Designing a minibinder for a putative pre-16S rRNA nuclease

This site poses a problem of mixed chemistry: exposed hydrophobic side chains lie among acidic and basic ones, so a binder must cover greasy surface without leaving nearby charges stranded. The target is a putative pre-16S rRNA nuclease from an unclassified Candidatus Omnitrophota bacterium, and the binder is a 71-residue miniprotein that meets it with two helices. All structures here are computer models, and all effects on binding are predicted from them rather than measured.

Target sequence: MRRLGLDIGKVRIGVSISDEEGIIAFPLETLKHVSKDKDISAIRKIVEDRNVGEVIIGLPLDMKGTPGVEARHILDFTEELKKNISQDVKVWDERLSTLQIERDLINHDISRSNRRKNIDKLAAQLILQSYLDSVGRTSDDI

Starting binder sequence: MTAEEYRRLREEIKQQQTNAPIRYMAAEGSEDPEKAKRKEEREMRRLNKKLMKVLRLEARAEREEERRRRQ

Residues belong to the binder unless marked as the target's. Each variant is made from, and compared with, the current lead, which is initially the starting design. Its substitutions are kept only if it becomes the new lead.

Variant 1. In helix 2, Arg45 forms a salt bridge with target Asp19 and rests on target Ile24, while Leu55 meets target Arg137. How is the thermodynamic favourability of binding affected by isoleucine in place of Arg45 and valine in place of Leu55? Prediction: It goes down sharply. No reliable bound arrangement emerges. Isoleucine cannot pair with a carboxylate, and both replacements are beta-branched, which helices tend to dislike, so either could be responsible.

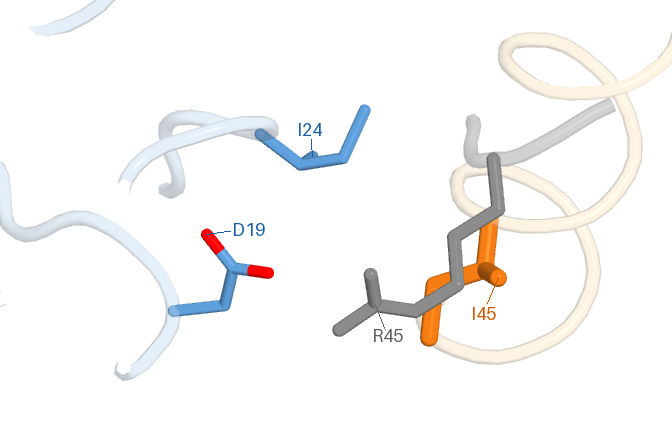
Isoleucine in place of Arg45 beside target Asp19 and Ile24, with the old side chain gray, the new one orange and target residues blue. Here and below, any dashes link polar atoms that lie close in one sampled model; the text counts only contacts that most of the models share.

Variant 2. Arg23, in helix 1, only grazes target His108; Asn48, in helix 2, lies against target Ile24 and hydrogen-bonds to target Asp133. With methionine in place of Arg23 and aspartate in place of Asn48, does the binder hold on more tightly? Prediction: Seemingly not; its grip loosens greatly. Its placement becomes uncertain. Repulsion between Asp48 and target Asp133 is plausible, though the loss of Arg23 may also count.

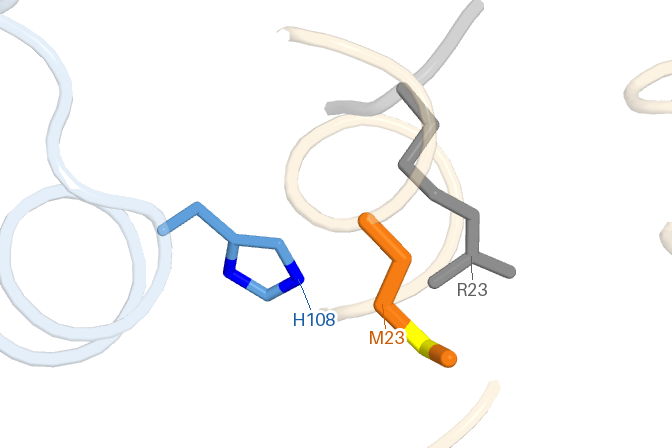
Methionine in place of Arg23 near target His108, overlaid on the earlier design's pose.

Variant 3. Met25, in helix 1, nestles among target Pro27, Asn118, Lys121 and Leu122, and Arg45 pairs with target Asp19. Verdict on threonine in place of Met25 and phenylalanine in place of Arg45? Prediction: Strongly detrimental. The model finds no convincing complex. Threonine may be too short for this niche, and phenylalanine offers the aspartate no polar partner.

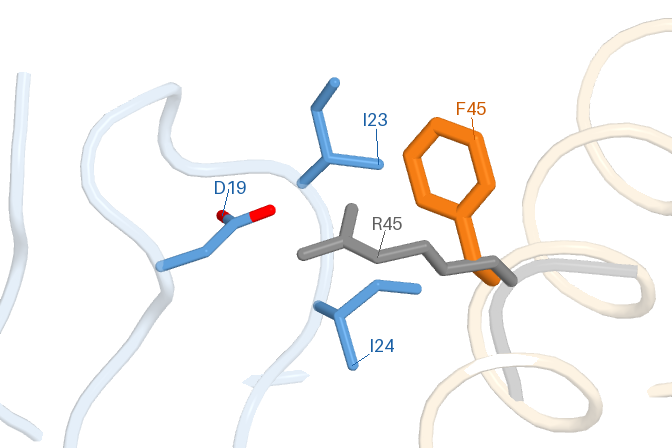
Phenylalanine in place of Arg45 near target Asp19, Ile23 and Ile24, overlaid on the earlier design's pose.

Variant 4. Met25 occupies the niche by target Leu122, while Glu41, in helix 2, leans on target Phe26. Do isoleucine in place of Met25 and phenylalanine in place of Glu41 favour or disfavour binding? Prediction: They disfavour it. The new contacts cannot be established with confidence. Isoleucine's early branch may fit poorly, or the added ring may crowd the target's own.

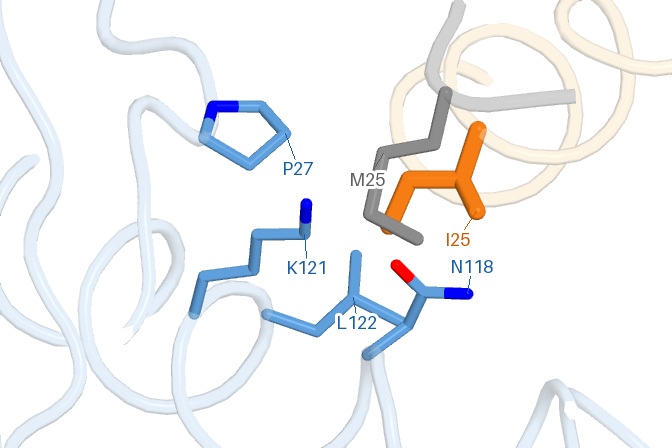
Isoleucine in place of Met25 among target Pro27, Asn118, Lys121 and Leu122.

Variant 5. Along helix 2, Met44 covers target Ile24 and Phe26, and Arg56 makes a salt bridge with target Asp140. Quick check on isoleucine in place of Met44 and glutamine in place of Arg56: gain, loss, or wash? Prediction: A large loss. No dependable docking results. Giving up a flexible hydrophobic chain, a charge pair, or both could account for it.

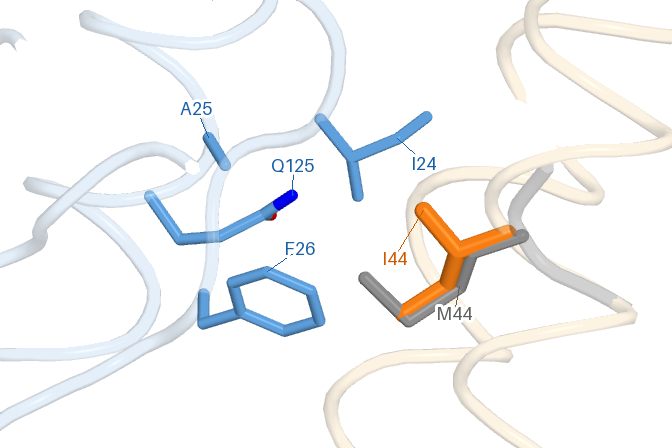
Isoleucine in place of Met44 near target Ile24 and Phe26, overlaid on the earlier design's pose.

Variant 6. Arg23 brushes target His108, and Leu55 sits against target Arg137. Would lysine in place of Arg23 and phenylalanine in place of Leu55 tighten or loosen the grip? Prediction: Loosen it considerably. The binding position is left unresolved. Lysine keeps the charge and phenylalanine stays hydrophobic, so the old contacts offer little explanation.

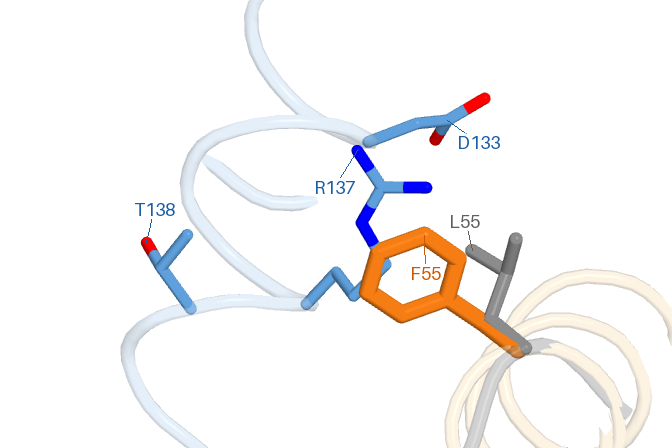
Phenylalanine in place of Leu55 near target Asp133 and Arg137, overlaid on the earlier design's pose.

Variant 7. In helix 1, Pro21 touches target Gln125, and Arg23 skims target His108. How does the favourability of binding respond to phenylalanine in place of Pro21 and threonine in place of Arg23? Prediction: It falls steeply. The modelled complex is unreliable. A rigid ring may be awkward at position 21, but every replacement of Arg23 has accompanied a large loss, so it may matter more than its faint contact suggests.

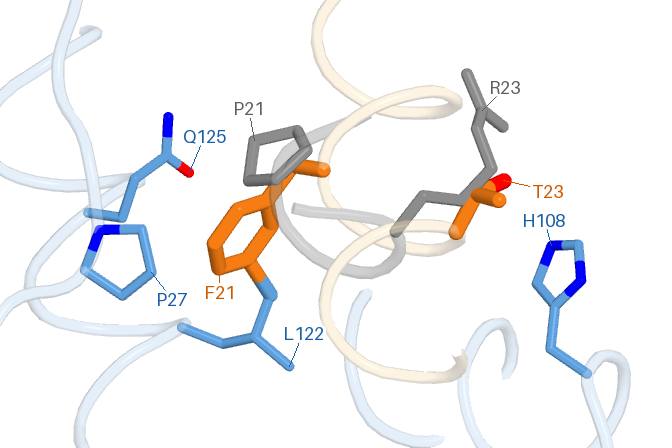
Phenylalanine in place of Pro21 and threonine in place of Arg23, with target Pro27, His108, Leu122 and Gln125.

Variant 8. Met25 contacts target Pro27, Asn118, Lys121 and Leu122, and Leu55 contacts target Arg137. Does a variant with leucine in place of Met25 and phenylalanine in place of Leu55 hold on more tightly? Prediction: Seemingly yes, and it becomes the current lead. Leu25 keeps those neighbours except target Lys121, and Phe55 lies against target Arg137. Leucine may fill the niche with less flexibility to lose, and aromatic rings suit arginine, though the credit cannot be divided. Phe55 also appears in variant 6, which shifts suspicion there toward Lys23.

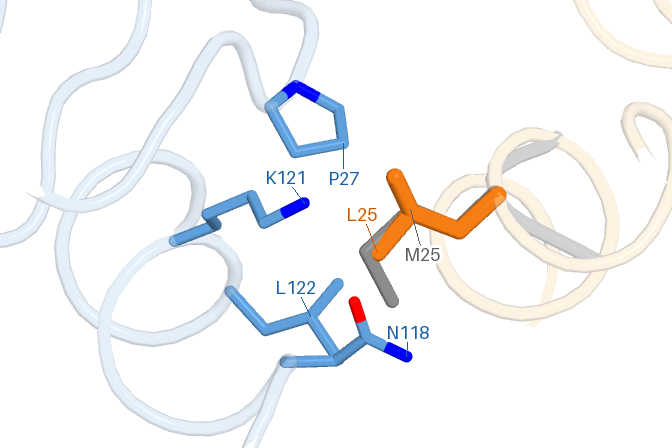
Leucine in place of Met25 among target Pro27, Asn118, Lys121 and Leu122.

Variant 9. Met52, in helix 2, lies over target Asp133 and Gly136, and Phe55 meets target Arg137. What is the verdict on isoleucine in place of both Met52 and Phe55? Prediction: Severely detrimental. No trustworthy arrangement is found. Two short, beta-branched side chains may follow the surface of this target helix less well than a pliable chain and a flat ring.

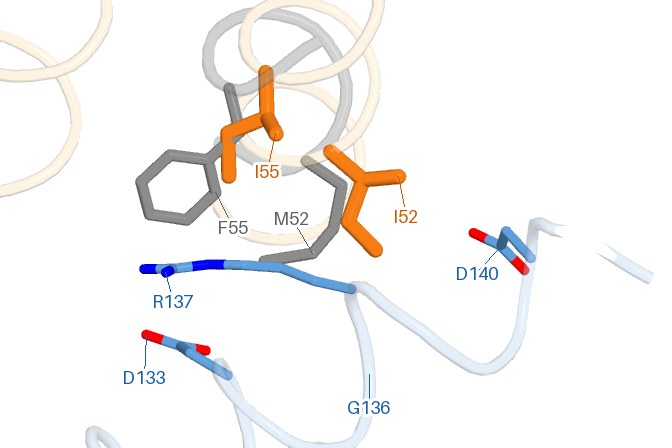
Isoleucine in place of Met52 and Phe55, facing target Asp133, Gly136, Arg137 and Asp140.

Variant 10. Asn48 touches target Ile24 and hydrogen-bonds to target Asp133. Comment on whether leucine in place of Asn48 favours or disfavours binding. Prediction: It strongly disfavours binding. This substitution alone leaves the complex ill-defined. Leucine is similar in shape but cannot hydrogen-bond, which suggests that the spot needs a polar side chain despite its hydrophobic neighbour.

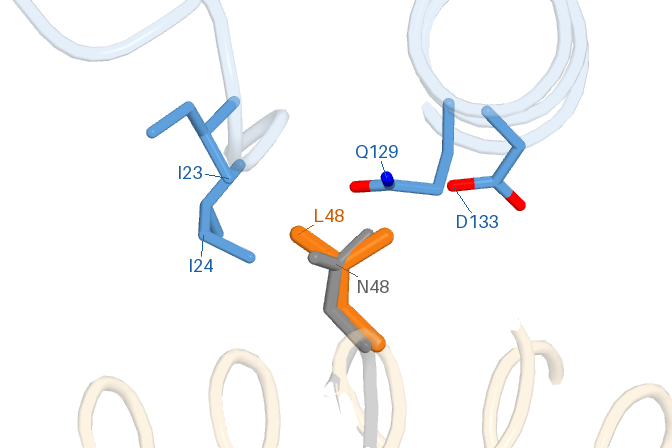
Leucine in place of Asn48 near target Ile23, Ile24, Gln129 and Asp133, overlaid on the earlier design's pose.

Variant 11. Ala26, in helix 1, has no consistent contact with the target, while Arg45 engages target Asp19 and Ile24. Methionine in place of Ala26 and tyrosine in place of Arg45: gain, loss, or wash? Prediction: A gain, making this the current lead. Met26 reaches target Ile110. Tyr45 hydrogen-bonds to target Asp19 and spreads over it and target Ile23 and Ile24, while Asn48 also picks up target Ile23. Either substitution may help. Unlike isoleucine or phenylalanine, tyrosine can cover this loop while still giving the aspartate a partner.

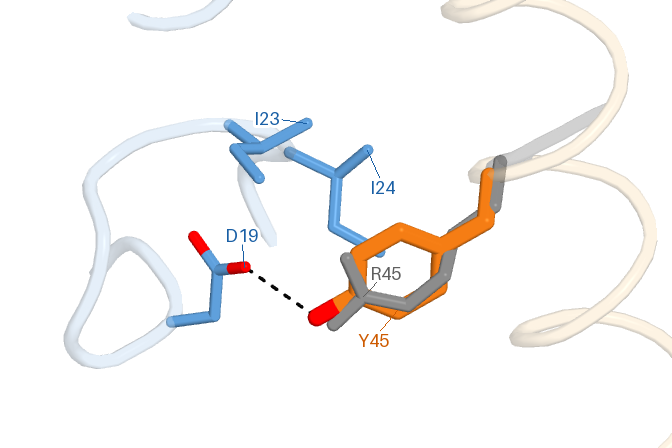
Tyrosine in place of Arg45 beside target Asp19, Ile23 and Ile24.

Variant 12. Tyr45 hydrogen-bonds to target Asp19, and both it and Asn48 rest on target Ile23 and Ile24. Would arginine in place of Tyr45 and aspartate in place of Asn48 tighten or loosen the grip? Prediction: Loosen it greatly. The binder has no well-defined seat. Earlier leads accommodate Arg45, so the likelier cause is Asp48, again bringing negative charge near target Asp133.

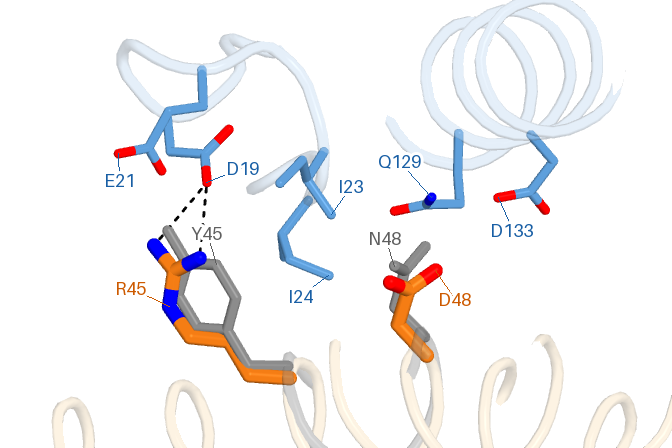
Arginine in place of Tyr45 and aspartate in place of Asn48, with target Asp19, Ile23, Ile24 and Asp133.

Variant 13. Lys14, in helix 1, makes only glancing contact with target Asp133. What does isoleucine in place of Lys14 do to the favourability of binding? Prediction: It drops sharply. No credible bound structure emerges. So slight a contact does not explain this, although longer-range charge attraction or helix stability might.

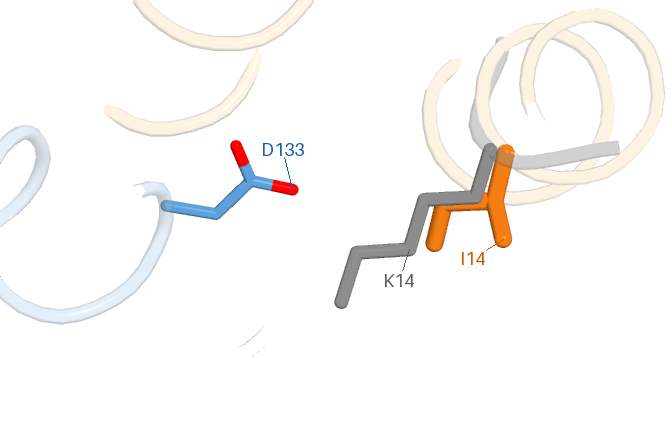
Isoleucine in place of Lys14 near target Asp133, overlaid on the earlier design's pose.

Variant 14. In the current lead, Leu25 touches target Pro27, Asn118, Leu122 and now also Lys121, and Glu41 touches target Phe26. With isoleucine in place of Leu25 and leucine in place of Glu41, is the hold tighter? Prediction: Seemingly not; it loosens. Ile25 keeps the same neighbours, but Leu41 scarcely reaches target Phe26, and Tyr24 loses contact with that ring. Poorer coverage of the ring may be the cost, though either substitution could cause it.

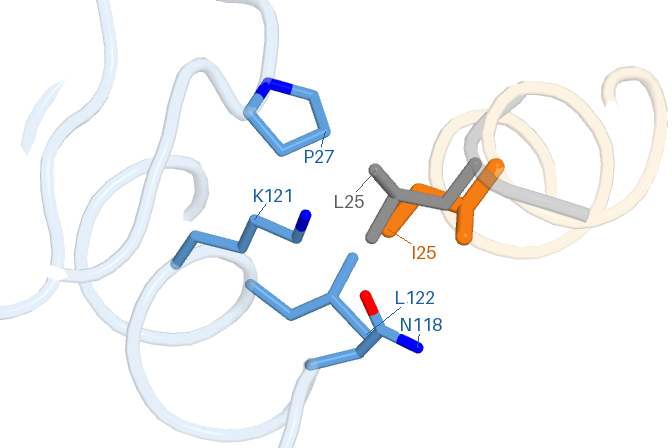
Isoleucine in place of Leu25 among target Pro27, Asn118, Lys121 and Leu122.

Variant 15. Asn19, in helix 1, rests against target His108. Verdict on aspartate in place of Asn19? Prediction: Neutral, so the current lead stands. Asp19 of the binder keeps the contact and adds a hydrogen bond to the histidine. The cost of drawing a charged group out of water may cancel that benefit.

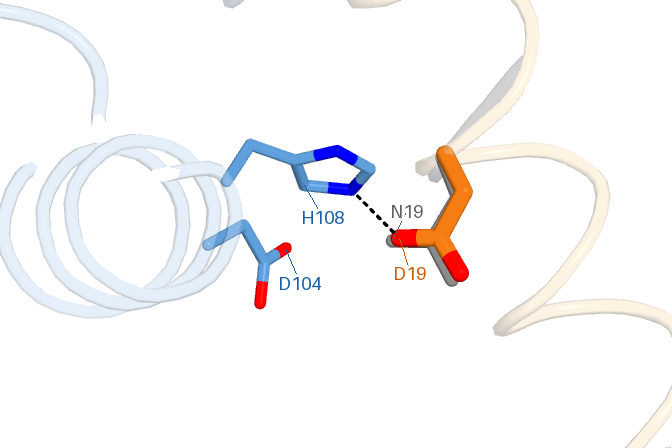
Aspartate in place of Asn19 near target Asp104 and His108.

Variant 16. Pro21 lies against target Gln125. Does methionine in place of Pro21 favour or disfavour binding? Prediction: It favours binding, and the variant becomes the current lead. Met21 touches target Phe26 as well as Gln125, and Ile22 gains target Ile110, although Met44 slips off target Phe26 and Leu51 off target Asp133. A long, flexible side chain probably reaches hydrophobic surface that proline cannot.

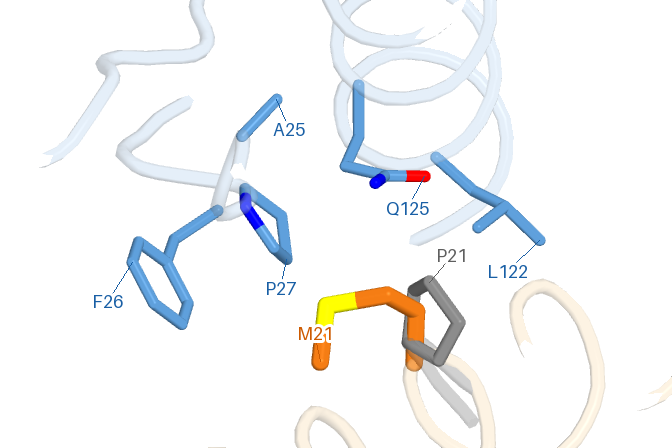
Methionine in place of Pro21, with target Phe26, Pro27, Leu122 and Gln125.

Variant 17. Tyr24, in helix 1, covers target Phe26 and Pro27, while Leu51, in helix 2, hardly meets target Asp133. Is tryptophan in place of Tyr24, with histidine in place of Leu51, a gain, loss, or wash? Prediction: A wash, leaving the current lead in place. Trp24 keeps both partners. His51 and Phe55 now touch target Asp133, Met44 regains target Phe26, and Met52 reaches target Arg137. These added contacts bring no evident benefit, perhaps because they are shallow.

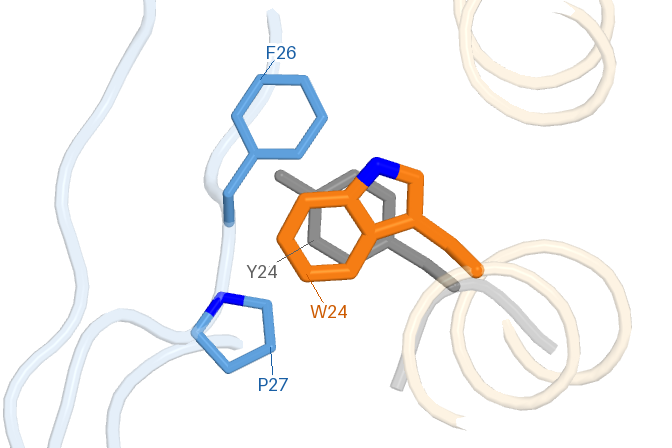
Tryptophan in place of Tyr24 against target Phe26 and Pro27.

The best design overall is variant 16, which carries Met21, Leu25, Met26, Tyr45 and Phe55. It has a confidently modelled interface and is predicted to bind far better than the starting design.

Final binder sequence: MTAEEYRRLREEIKQQQTNAMIRYLMAEGSEDPEKAKRKEEREMYRLNKKLMKVFRLEARAEREEERRRRQ

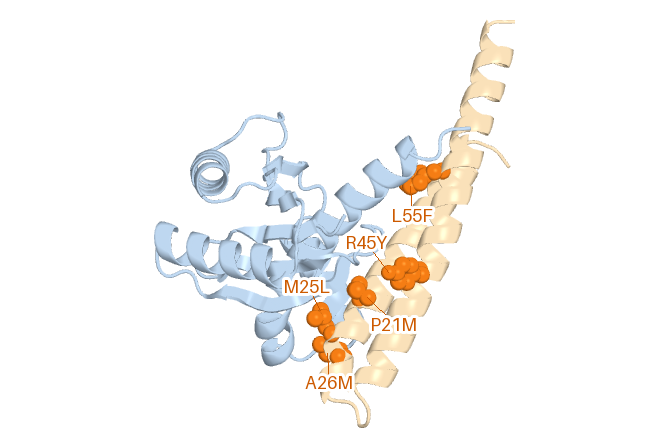
The final complex, with the target pale blue, the binder pale orange and the side chains that differ from the start as orange spheres.

For this target, the predictions favour hydrophobic coverage from helix 1: flexible methionine at 21 against target Phe26, an aromatic ring at 24 over target Phe26 and Pro27, leucine at 25 beside target Leu122, and methionine at 26 reaching target Ile110. Ile22, never varied, sits among target Asp104, Leu105, His108, Ile110 and Leu122.

On helix 2, they favour packing combined with polarity: tyrosine at 45 to hydrogen-bond with target Asp19 and cover target Ile23 and Ile24, neutral polar asparagine at 48, and phenylalanine at 55 against target Arg137. Glu41, Met44, Met52 and the Arg56 salt bridge to target Asp140 are best retained, as are Lys14 and Arg23 despite their faint contacts.

The clearest things to avoid are leucine at 48 and isoleucine at 14. Predictions from paired substitutions also warn, less certainly, against aspartate at 48, purely hydrophobic residues at 45, and beta-branched side chains at 25, 44, 52 and 55.